Substitutions in an antibody Fv modelled against CusF

The starting design was an antibody Fv modelled on the copper-binding protein CusF from Alphaproteobacteria, with its heavy chain over one patch of the target and its light chain over the adjoining loops. Binding outcomes and structures alike were computed, and none was measured.

Target sequence: MKGMSGMAGMDKKAPAAKTGQGVGVITAIDAKANKLTIQHGPIPAVGWPAMTVAFKANPPTLLRGLRVGQRIGFDVKTQGMAAEVTAVRPQ

Starting design: VH: EVQLLESGPELVRLGASVKVSCKASGYISGEYVDYWVKQSHGKSLEWIGYILPDFDKTSYNQKFKGKATLTVDKSSSTAFMHLNSLTSEDSAVYYCARHFTDPTTGEEVWYWGQGTSVTVSS VL: DIVMTQAAPSVPVTPGESVSISCRSSKSLYIPDYGNSLYWFLQRPGQSPQLLIYRASNRASGVPDRFSGSGSGTAFTLRISKVEAEDVGVYYCMQRSGGRLTFGGGTKLDVK

Here is the predicted structure of the unmutated complex.
């Protein structure tokens, strides 16, 4: 927390953020929509089975240099219904 | 579209080891997860672990850590499960299974091997 | 771990009648943007499990339309209308959240 009062109030009301690491294959990239679709294996830390999900990338610059068909490791952050990819690594 | 063929029945001694194979034939376009499942006589199914062959990743049910080891030989499309230090509680039918979800349609398919009976004799 | 409970170990039925088989989970199986990670399998005598229903309510390819699934969260039902003699076997619910599979104890359909 950066110490701002707005951030503290939001943390009191929001569900806890969860993070996890997954592996998968990129099946689509939509740079204009800032989306990365991954057919991934299970991600136990966030309670996910193997599935295919379109994620927002944060930061959007993570999409640079990625290609459809590429095998990746990735970090995900979830909060409630929202999920974002926060890191990508070649596999 | 995929067929999973397991190795045949095993009669093994207390304290020995056994290796069950699961050969896949056929084709899937995309990523899948391979599972191993135990069914003791007259009982429900119990998950042993999974493997992601394209990533060389495994995960185990804590109950089977140290008991089971899952490997894959990609060149022969064959998965293996090794069970060590066998006891009578290890007598069961062991299944391999493959789960695939079509990433476009969301349709799901489960393929199952025919099962491998392992009988541990005293 | 998520515990899967099938309260009825067996259900008697007369051919042509309908039956419902219940399954409960100790935690919600709902996953946003995916659905409920809940599956129904039939294991006929001497055979491997066969998928009937995926994600709680979707009938697998080749499964007759007399099989249907419903429910969400922690409570799920498999319904079989117009039961046939070939429907004998043990019906299992299963969840796969987090990549971990857990199965219910099974419900045997006793077709008279």
């Amino acid at each position: 927390m950066k110490g701002m009062s707005g951030m503290a109030g939001m943390d009191k009301k929001a569900p806890a953020a969860k993070t996890g690491q997954g592996v998968g294959v990129i099946t689509a990239i939509d740079a204009k929509a800032n989306k990365l679709t991954i057919q991934h294996g299970p991600i136990p830390a966030v309670g996910w089975p193997a599935m295919t999900v379109a994620f927002k990338a944060n930061p959007p610059t993570l999409l640079r240099g990625l290609r459809v068909g590429q095998r990746i490791g990735f970090d995900v952050k979830t909060q409630g219904m929202a999920a974002e990819v926060t890191a990508v690594r070649p596999q | 579209e995929v067929q999973l063929l397991e190795s045949g029945p095993e009669l093994v001694r207390l304290g020995a080891s056994v290796k069950v194979s699961c050969k896949a034939s056929g084709y899937i376009s995309g990523e899948y997860v391979d599972y191993w499942v135990k069914q003791s006589h007259g009982k429900s199914l119990e998950w042993i672990g999974y493997i992601l062959p394209d990533f060389d990743k495994t995960s185990y049910n804590q109950k089977f850590k140290g008991k089971a080891t899952l490997t894959v030989d990609k060149s022969s499309s064959t998965a293996f499960m090794h069970l060590n230090s066998l006891t009578s509680e290890d007598s069961a039918v062991y299944y391999c299974a493959r789960h695939f979800t079509d990433p476009t349609t969301g349709e799901e398919v489960w393929y199952w091997g025919q099962g491998t009976s392992v009988t541990v004799s005293s | 771990d998520i515990v899967m409970t099938q309260a009825a170990p067996s259900v008697p039925v007369t051919p042509g009648e309908s039956v419902s088989i219940s399954c409960r989970s100790s935690k919600s199986l709902y996953i946003p943007d995916y659905g409920n990670s809940l599956y129904w399998f039939l294991q006929r005598p001497g055979q491997s499990p066969q998928l009937l229903i995926y994600r709680a309510s979707n009938r697998a390819s080749g499964v007759p339309d007399r099989f249907s699934g419903s429910g969400s969260g922690t409570a799920f039902t498999l319904r079989i209308s117009k039961v046939e003699a070939e429907d004998v076997g043990v019906y299992y619910c299963m969840q796969r959240s987090g990549g971990r599979l857990t199965f219910g104890g099974g419900t045997k359909l006793d077709v008279k």

Binder residues carry the prefix H: (heavy) or L: (light) and are numbered sequentially along each chain; unprefixed residues belong to the target. In CDR-H2, H:F55 lay against V23, G24, R71 and Q91, H:D54 formed a salt bridge with R71, and H:Y50 and H:L52 rested on P42. H:E31 and H:P103 met Q39. On the light chain, L:I31 and L:Y34 covered P49 and M51, L:P32 touched M81, and CDR-L3 hydrogen-bonded to the backbone of G47 and A50. Each trial was compared with the best design so far, called the template.

In trial 1, H:F55Y was predicted to bind far more weakly. The phenylalanine had fitted against V23, G24, R71 and Q91, whereas the tyrosine variant could not be placed reliably on the target. Tyrosine adds only a hydroxyl, so this site may lack the room or the polar partner to accept one.

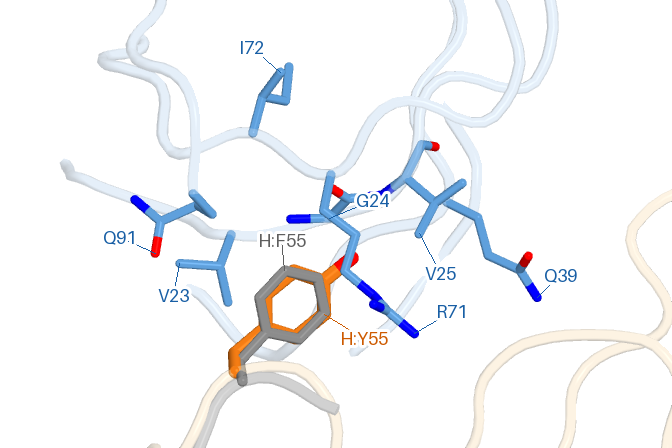
H:F55Y is overlaid on the template's pose near V23, G24, R71 and Q91, with the old side chain gray, the new one orange and target residues blue. Throughout, dashed lines are the polar contacts of just the one model drawn; the description keeps to bonds found in a majority of the models.

Trial 2, L:P32I+L:R96D, was expected to enhance affinity greatly, and the variant became the template. L:I32 lay against M81 as the proline had, offering a larger hydrocarbon surface to the methionine. L:D96 stayed on P49 but lacked the arginine's hydrogen bond to the A50 backbone. These contacts do not readily explain so large a gain, and neither substitution was tested alone.

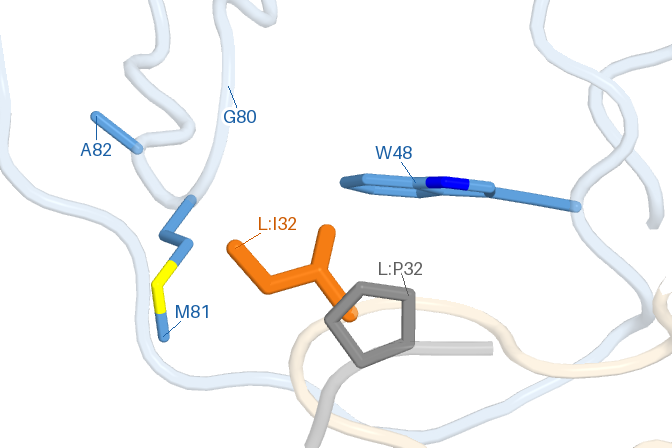
L:P32I is shown beside W48 and M81.

With H:T101S+L:D96R in trial 3, predicted binding was much weaker. In the template, H:T101 of CDR-H3 made a backbone hydrogen bond to Q39 and L:D96 rested on P49; the variant had no dependable binding mode. Restoring the arginine may have undone part of the previous gain, but losing the threonine's methyl group could also have unsettled the loop.

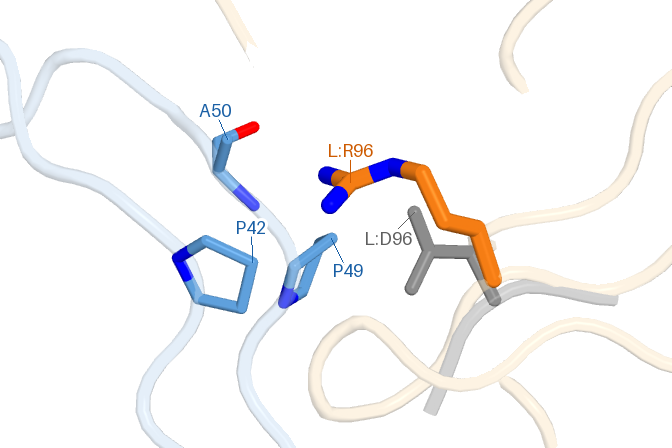
L:D96R is overlaid on the template's pose near P42, P49 and A50.

The variant in trial 4, H:G30P+H:K57I, was predicted to bind worse. H:G30 had grazed Q39, and the proline grazed R71 instead, while H:I57 leaned on V23 just as the lysine had. The more hydrophobic side chain thus found no new partner. Proline may have constrained CDR-H1 unfavorably, although the contacts do not settle the cause.

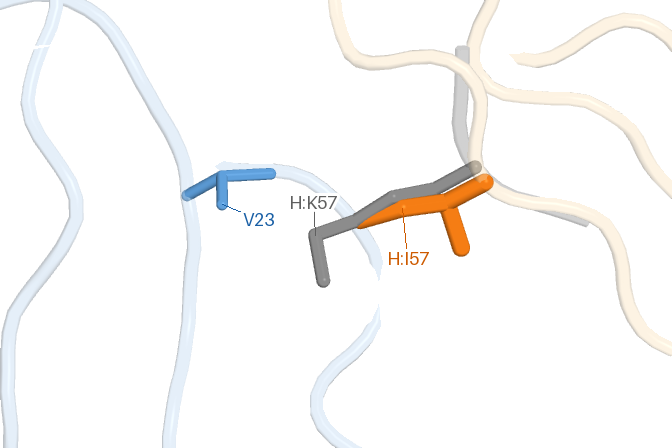
H:K57I is shown next to V23.

Trial 5 combined H:Y35F+H:Y50M+H:L52V and was expected to reduce affinity sharply. All three original residues bordered P42: H:Y35 lightly, H:Y50 closely, and H:L52 with additional contact to G41. No convincing complex emerged for the variant. Aromatic rings stack well on proline, so the loss of H:Y50 is a plausible cause, though it was not isolated.

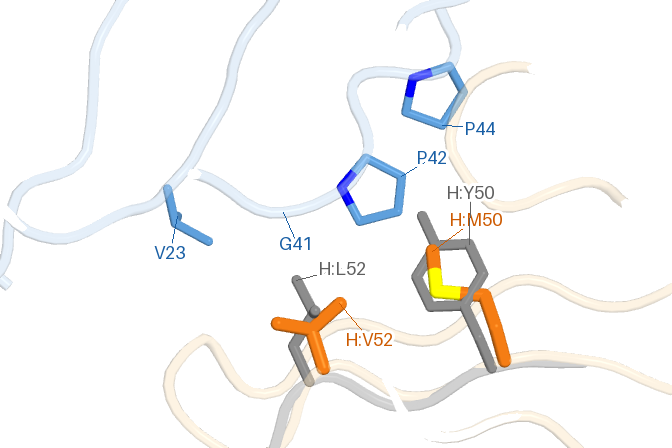
H:L52V and H:Y50M are overlaid on the template's pose around G41 and P42.

For H:T101H, in trial 6, predicted binding was far weaker. The histidine kept the backbone hydrogen bond to Q39 and added contact with T52, but the Fv shifted on the target. The imidazole ring was probably too bulky to fit where the compact threonine had sat.

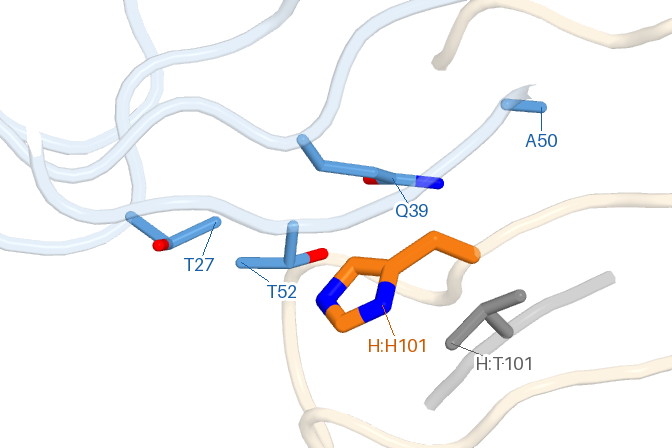
H:T101H is shown among T27, Q39, A50 and T52.

In trial 7, H:G30I+L:G98K was predicted to bind much worse. H:I30 made no consistent target contact, where the glycine had brushed Q39. L:G98 had formed a backbone-to-backbone hydrogen bond with G47, but the lysine only skimmed Q39 and A50, with the Fv in a different orientation. Glycine permits close approach and unusual backbone angles, which either loop may have needed.

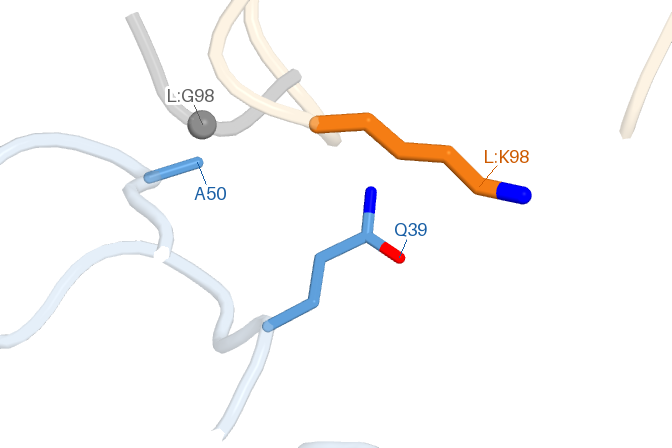
L:G98K is shown near Q39 and A50, with the template overlaid on the variant's pose.

A large reduction in affinity was expected for trial 8, H:L52D+H:P103Y+L:Y34L. The original residues had rested on G41 and P42, on Q39, and on P49 and M51, respectively, and the variant's placement was uncertain. It put a charge beside a nonpolar patch, replaced a rigid proline with a bulky ring, and removed an aromatic neighbor of M51. Any of these could have been responsible.

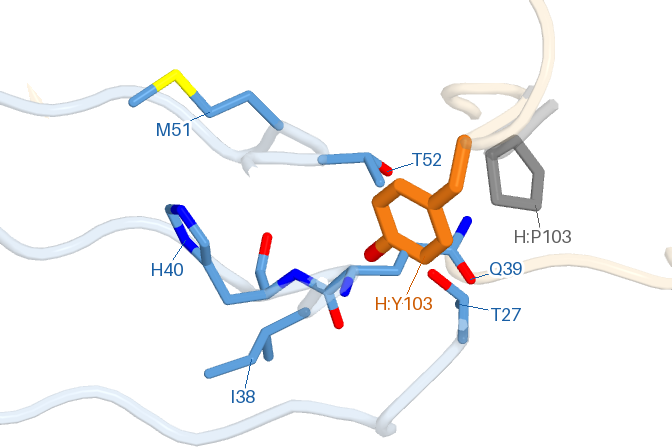
H:P103Y is overlaid on the template's pose near T27, Q39 and T52.

Trial 9, H:E31I, was predicted to bind more tightly and was carried forward as the template. In the preceding template, this CDR-H1 glutamate had lain against V25 and Q39, with a backbone hydrogen bond to Q39 and a salt bridge to R71. The isoleucine lost those polar interactions and settled against G24, V25 and Q39. A branched nonpolar side chain apparently suited this strand surface better, perhaps because an exposed salt bridge repays little of the cost of removing water from its charges.

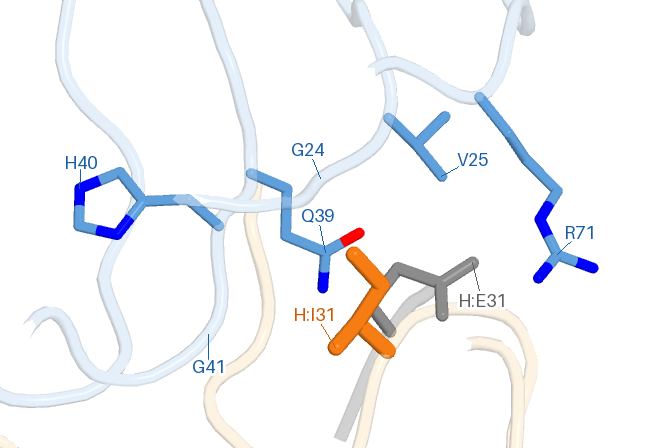
H:E31I is shown with G24, V25, Q39 and R71.

Predicted binding was stronger with H:L52V+H:D102G+L:S97L in trial 10, and this variant became the template. H:D102 had made no persistent contact, whereas H:G102 formed backbone hydrogen bonds to Q39 and T52, possibly because removing the side chain let CDR-H3 approach more closely. Nearby, H:T101 gained contact with A50 and M51, and H:P103 moved off Q39 and T52. H:I31 exchanged G24 for H40.

L:L97 lightly touched W48 and P49 as well as G47, which the serine had grazed. H:V52 retained only marginal contact with P42, so close packing at this position appeared dispensable, and valine alone is an unlikely explanation for trial 5. The new hydrogen bonds are an appealing reason for the gain, but the three substitutions were not separated.

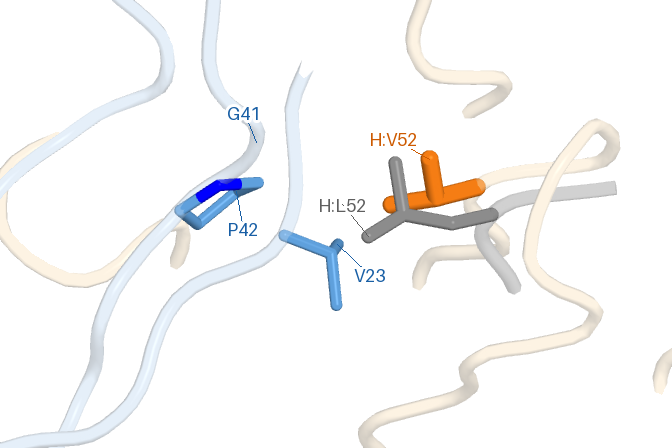
H:L52V is shown beside V23, G41 and P42.

In trial 11, L:G99R was expected to reduce affinity. The glycine had lightly touched P42, W48 and P49. The arginine lay along P44 and hydrogen-bonded to the backbone of P44 and A45, but brought its positive charge close to K18. L:L97 drew nearer to G47 and W48, while the L:G98 bond to G47 was lost, as were the contacts of H:I31 with V25 and L:Y34 with V53. Repulsion and this rearrangement probably outweighed the added bonds.

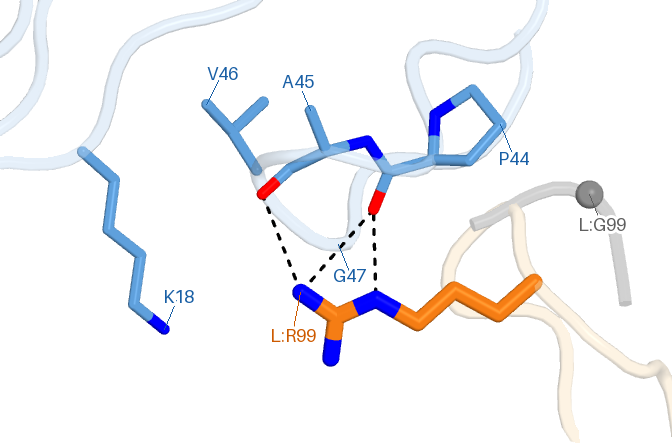
L:G99R is shown near K18, P44 and A45, with the template overlaid on the variant's pose.

Trial 12, H:I31Y+H:D54E, was predicted to bind far more weakly. H:I31 had rested on V25, Q39 and H40 and by now made a backbone hydrogen bond to Q39. The tyrosine gave up V25 and that bond, reaching instead to the G41 backbone. H:E54 formed a salt bridge and a backbone hydrogen bond with R71, which the aspartate only grazed in this template. H:T101 regained its bond to Q39 but left A50. As in trial 9, pairing with R71 seemed to matter less than the fit against V25, although here two substitutions contributed.

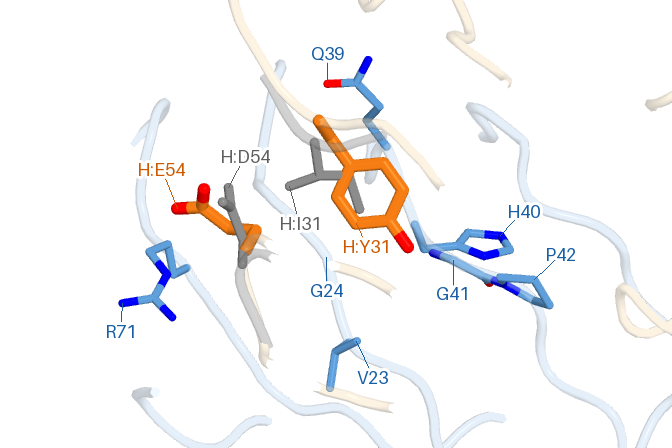
H:I31Y and H:D54E are shown with Q39, H40, G41 and R71.

L:I32R, in trial 13, left predicted binding essentially unchanged, and the template was retained. The arginine lay against M81 as the isoleucine had. Its aliphatic stem could presumably supply that contact while the charged tip remained in solvent.

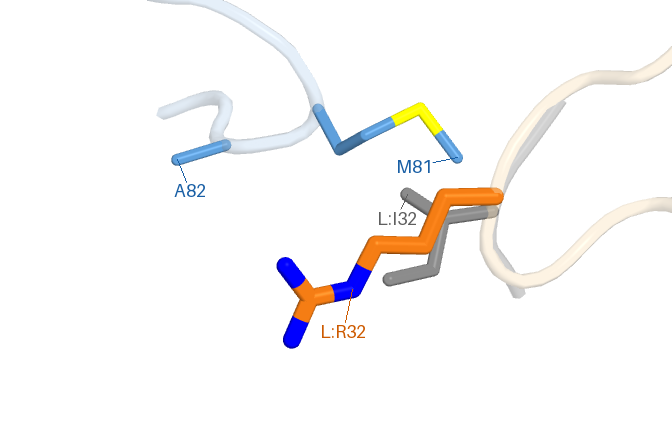
L:I32R is shown beside M81 and A82.

In trial 14, H:I31L+H:F55L was predicted to bind worse. H:L31 kept the backbone bond to Q39 and the contacts with Q39 and H40, but missed V25. H:L55 reached only V23, giving up G24, R71 and Q91, while L:I31 gained contact with W48. Both replacements were hydrophobic, which suggests that shape mattered at one or both sites: leucine branches farther from the backbone than isoleucine and lacks the flat face of phenylalanine.

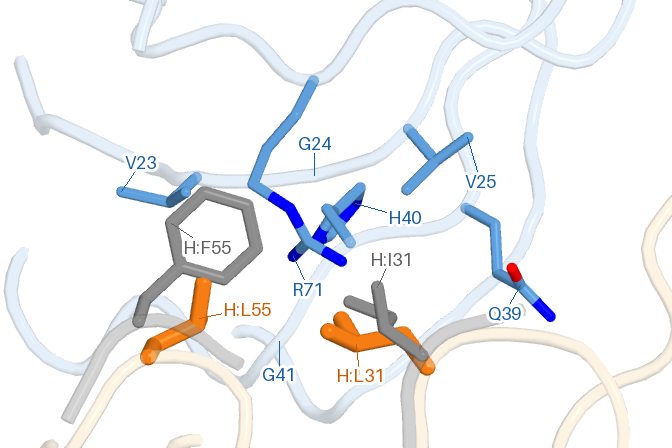
H:I31L and H:F55L are shown with V23, V25, Q39 and R71.

Much weaker binding was predicted for trial 15, H:D54W+H:H99F+L:S37N. The original residues had only skirted R71, A50 and P49, respectively, yet the variant yielded no credible arrangement on the target. Each replacement was larger and may have crowded the interface or disturbed the loops; the contacts cannot identify which mattered.

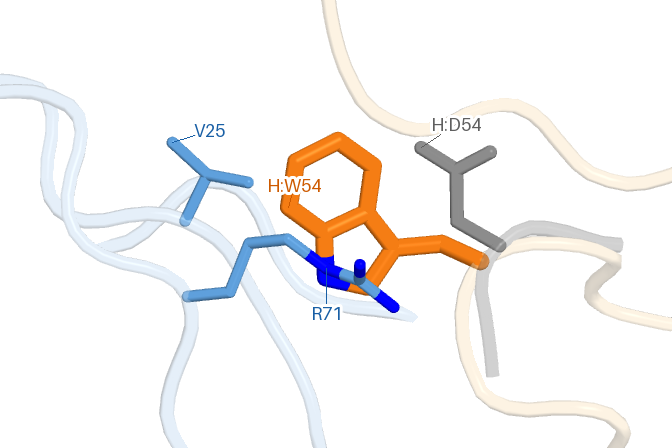
H:D54W is overlaid on the template's pose near V25 and R71.

Trial 16, H:F55N+L:I32D, was expected to reduce affinity substantially. H:N55 made only glancing contact with V23, vacating the surface that the phenyl ring had covered, while L:D32 still lay against M81. The Fv shifted, and H:I31 lost its packing against Q39 and H:T101 against A50. Loss of the ring is the likelier cause given trials 1 and 14, but an effect of the aspartate cannot be excluded.

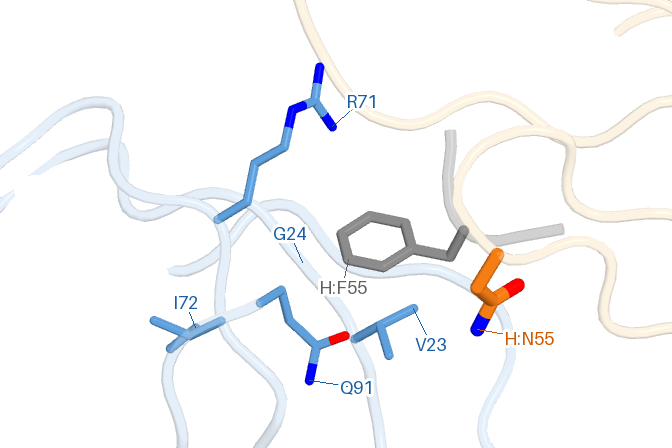
H:F55N is shown with V23, G24, R71 and Q91.

The best design overall was the template from trial 10, which carried H:E31I+H:L52V+H:D102G+L:P32I+L:R96D+L:S97L. It was predicted to bind far more tightly than the starting design, and its interface was modelled with confidence.

Final design: VH: EVQLLESGPELVRLGASVKVSCKASGYISGIYVDYWVKQSHGKSLEWIGYIVPDFDKTSYNQKFKGKATLTVDKSSSTAFMHLNSLTSEDSAVYYCARHFTGPTTGEEVWYWGQGTSVTVSS VL: DIVMTQAAPSVPVTPGESVSISCRSSKSLYIIDYGNSLYWFLQRPGQSPQLLIYRASNRASGVPDRFSGSGSGTAFTLRISKVEAEDVGVYYCMQDLGGRLTFGGGTKLDVK

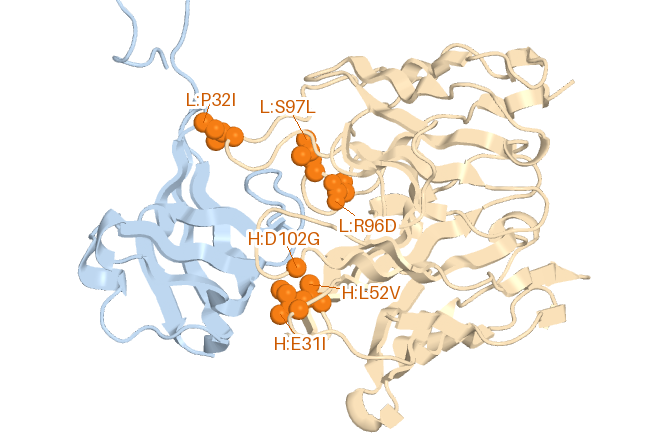
The final complex is shown with the target in pale blue, the binder in pale orange and the side chains that differ from the start as orange spheres.

Overall, the predictions favored closely fitted nonpolar side chains together with backbone hydrogen bonds. On the target's strands, they favored phenylalanine at H:55 over V23, G24, R71 and Q91, and isoleucine at H:31 against V25, Q39 and H40. The preferred CDR-H3 was compact, with H:T101 against A50, M51 and T52, H:G102 bonded to Q39 and T52, and H:P103 on T27. On the target's loops, the best design kept H:Y50 on P42, L:I31 and L:Y34 around M51, L:D96 on P49, and L:G98 bonded to the backbone of G47 and W48, although these were not tested singly. The contact with M81 was more forgiving, accepting isoleucine or arginine at L:32.

The predictions disfavored even an added hydroxyl at H:55, a bulky ring at H:101, and arginine at L:99 near K18. Variants that replaced H:G30 or enlarged several peripheral residues together also had weaker predicted binding. A salt bridge to R71 did not appear worth obtaining at the expense of nonpolar packing on V25.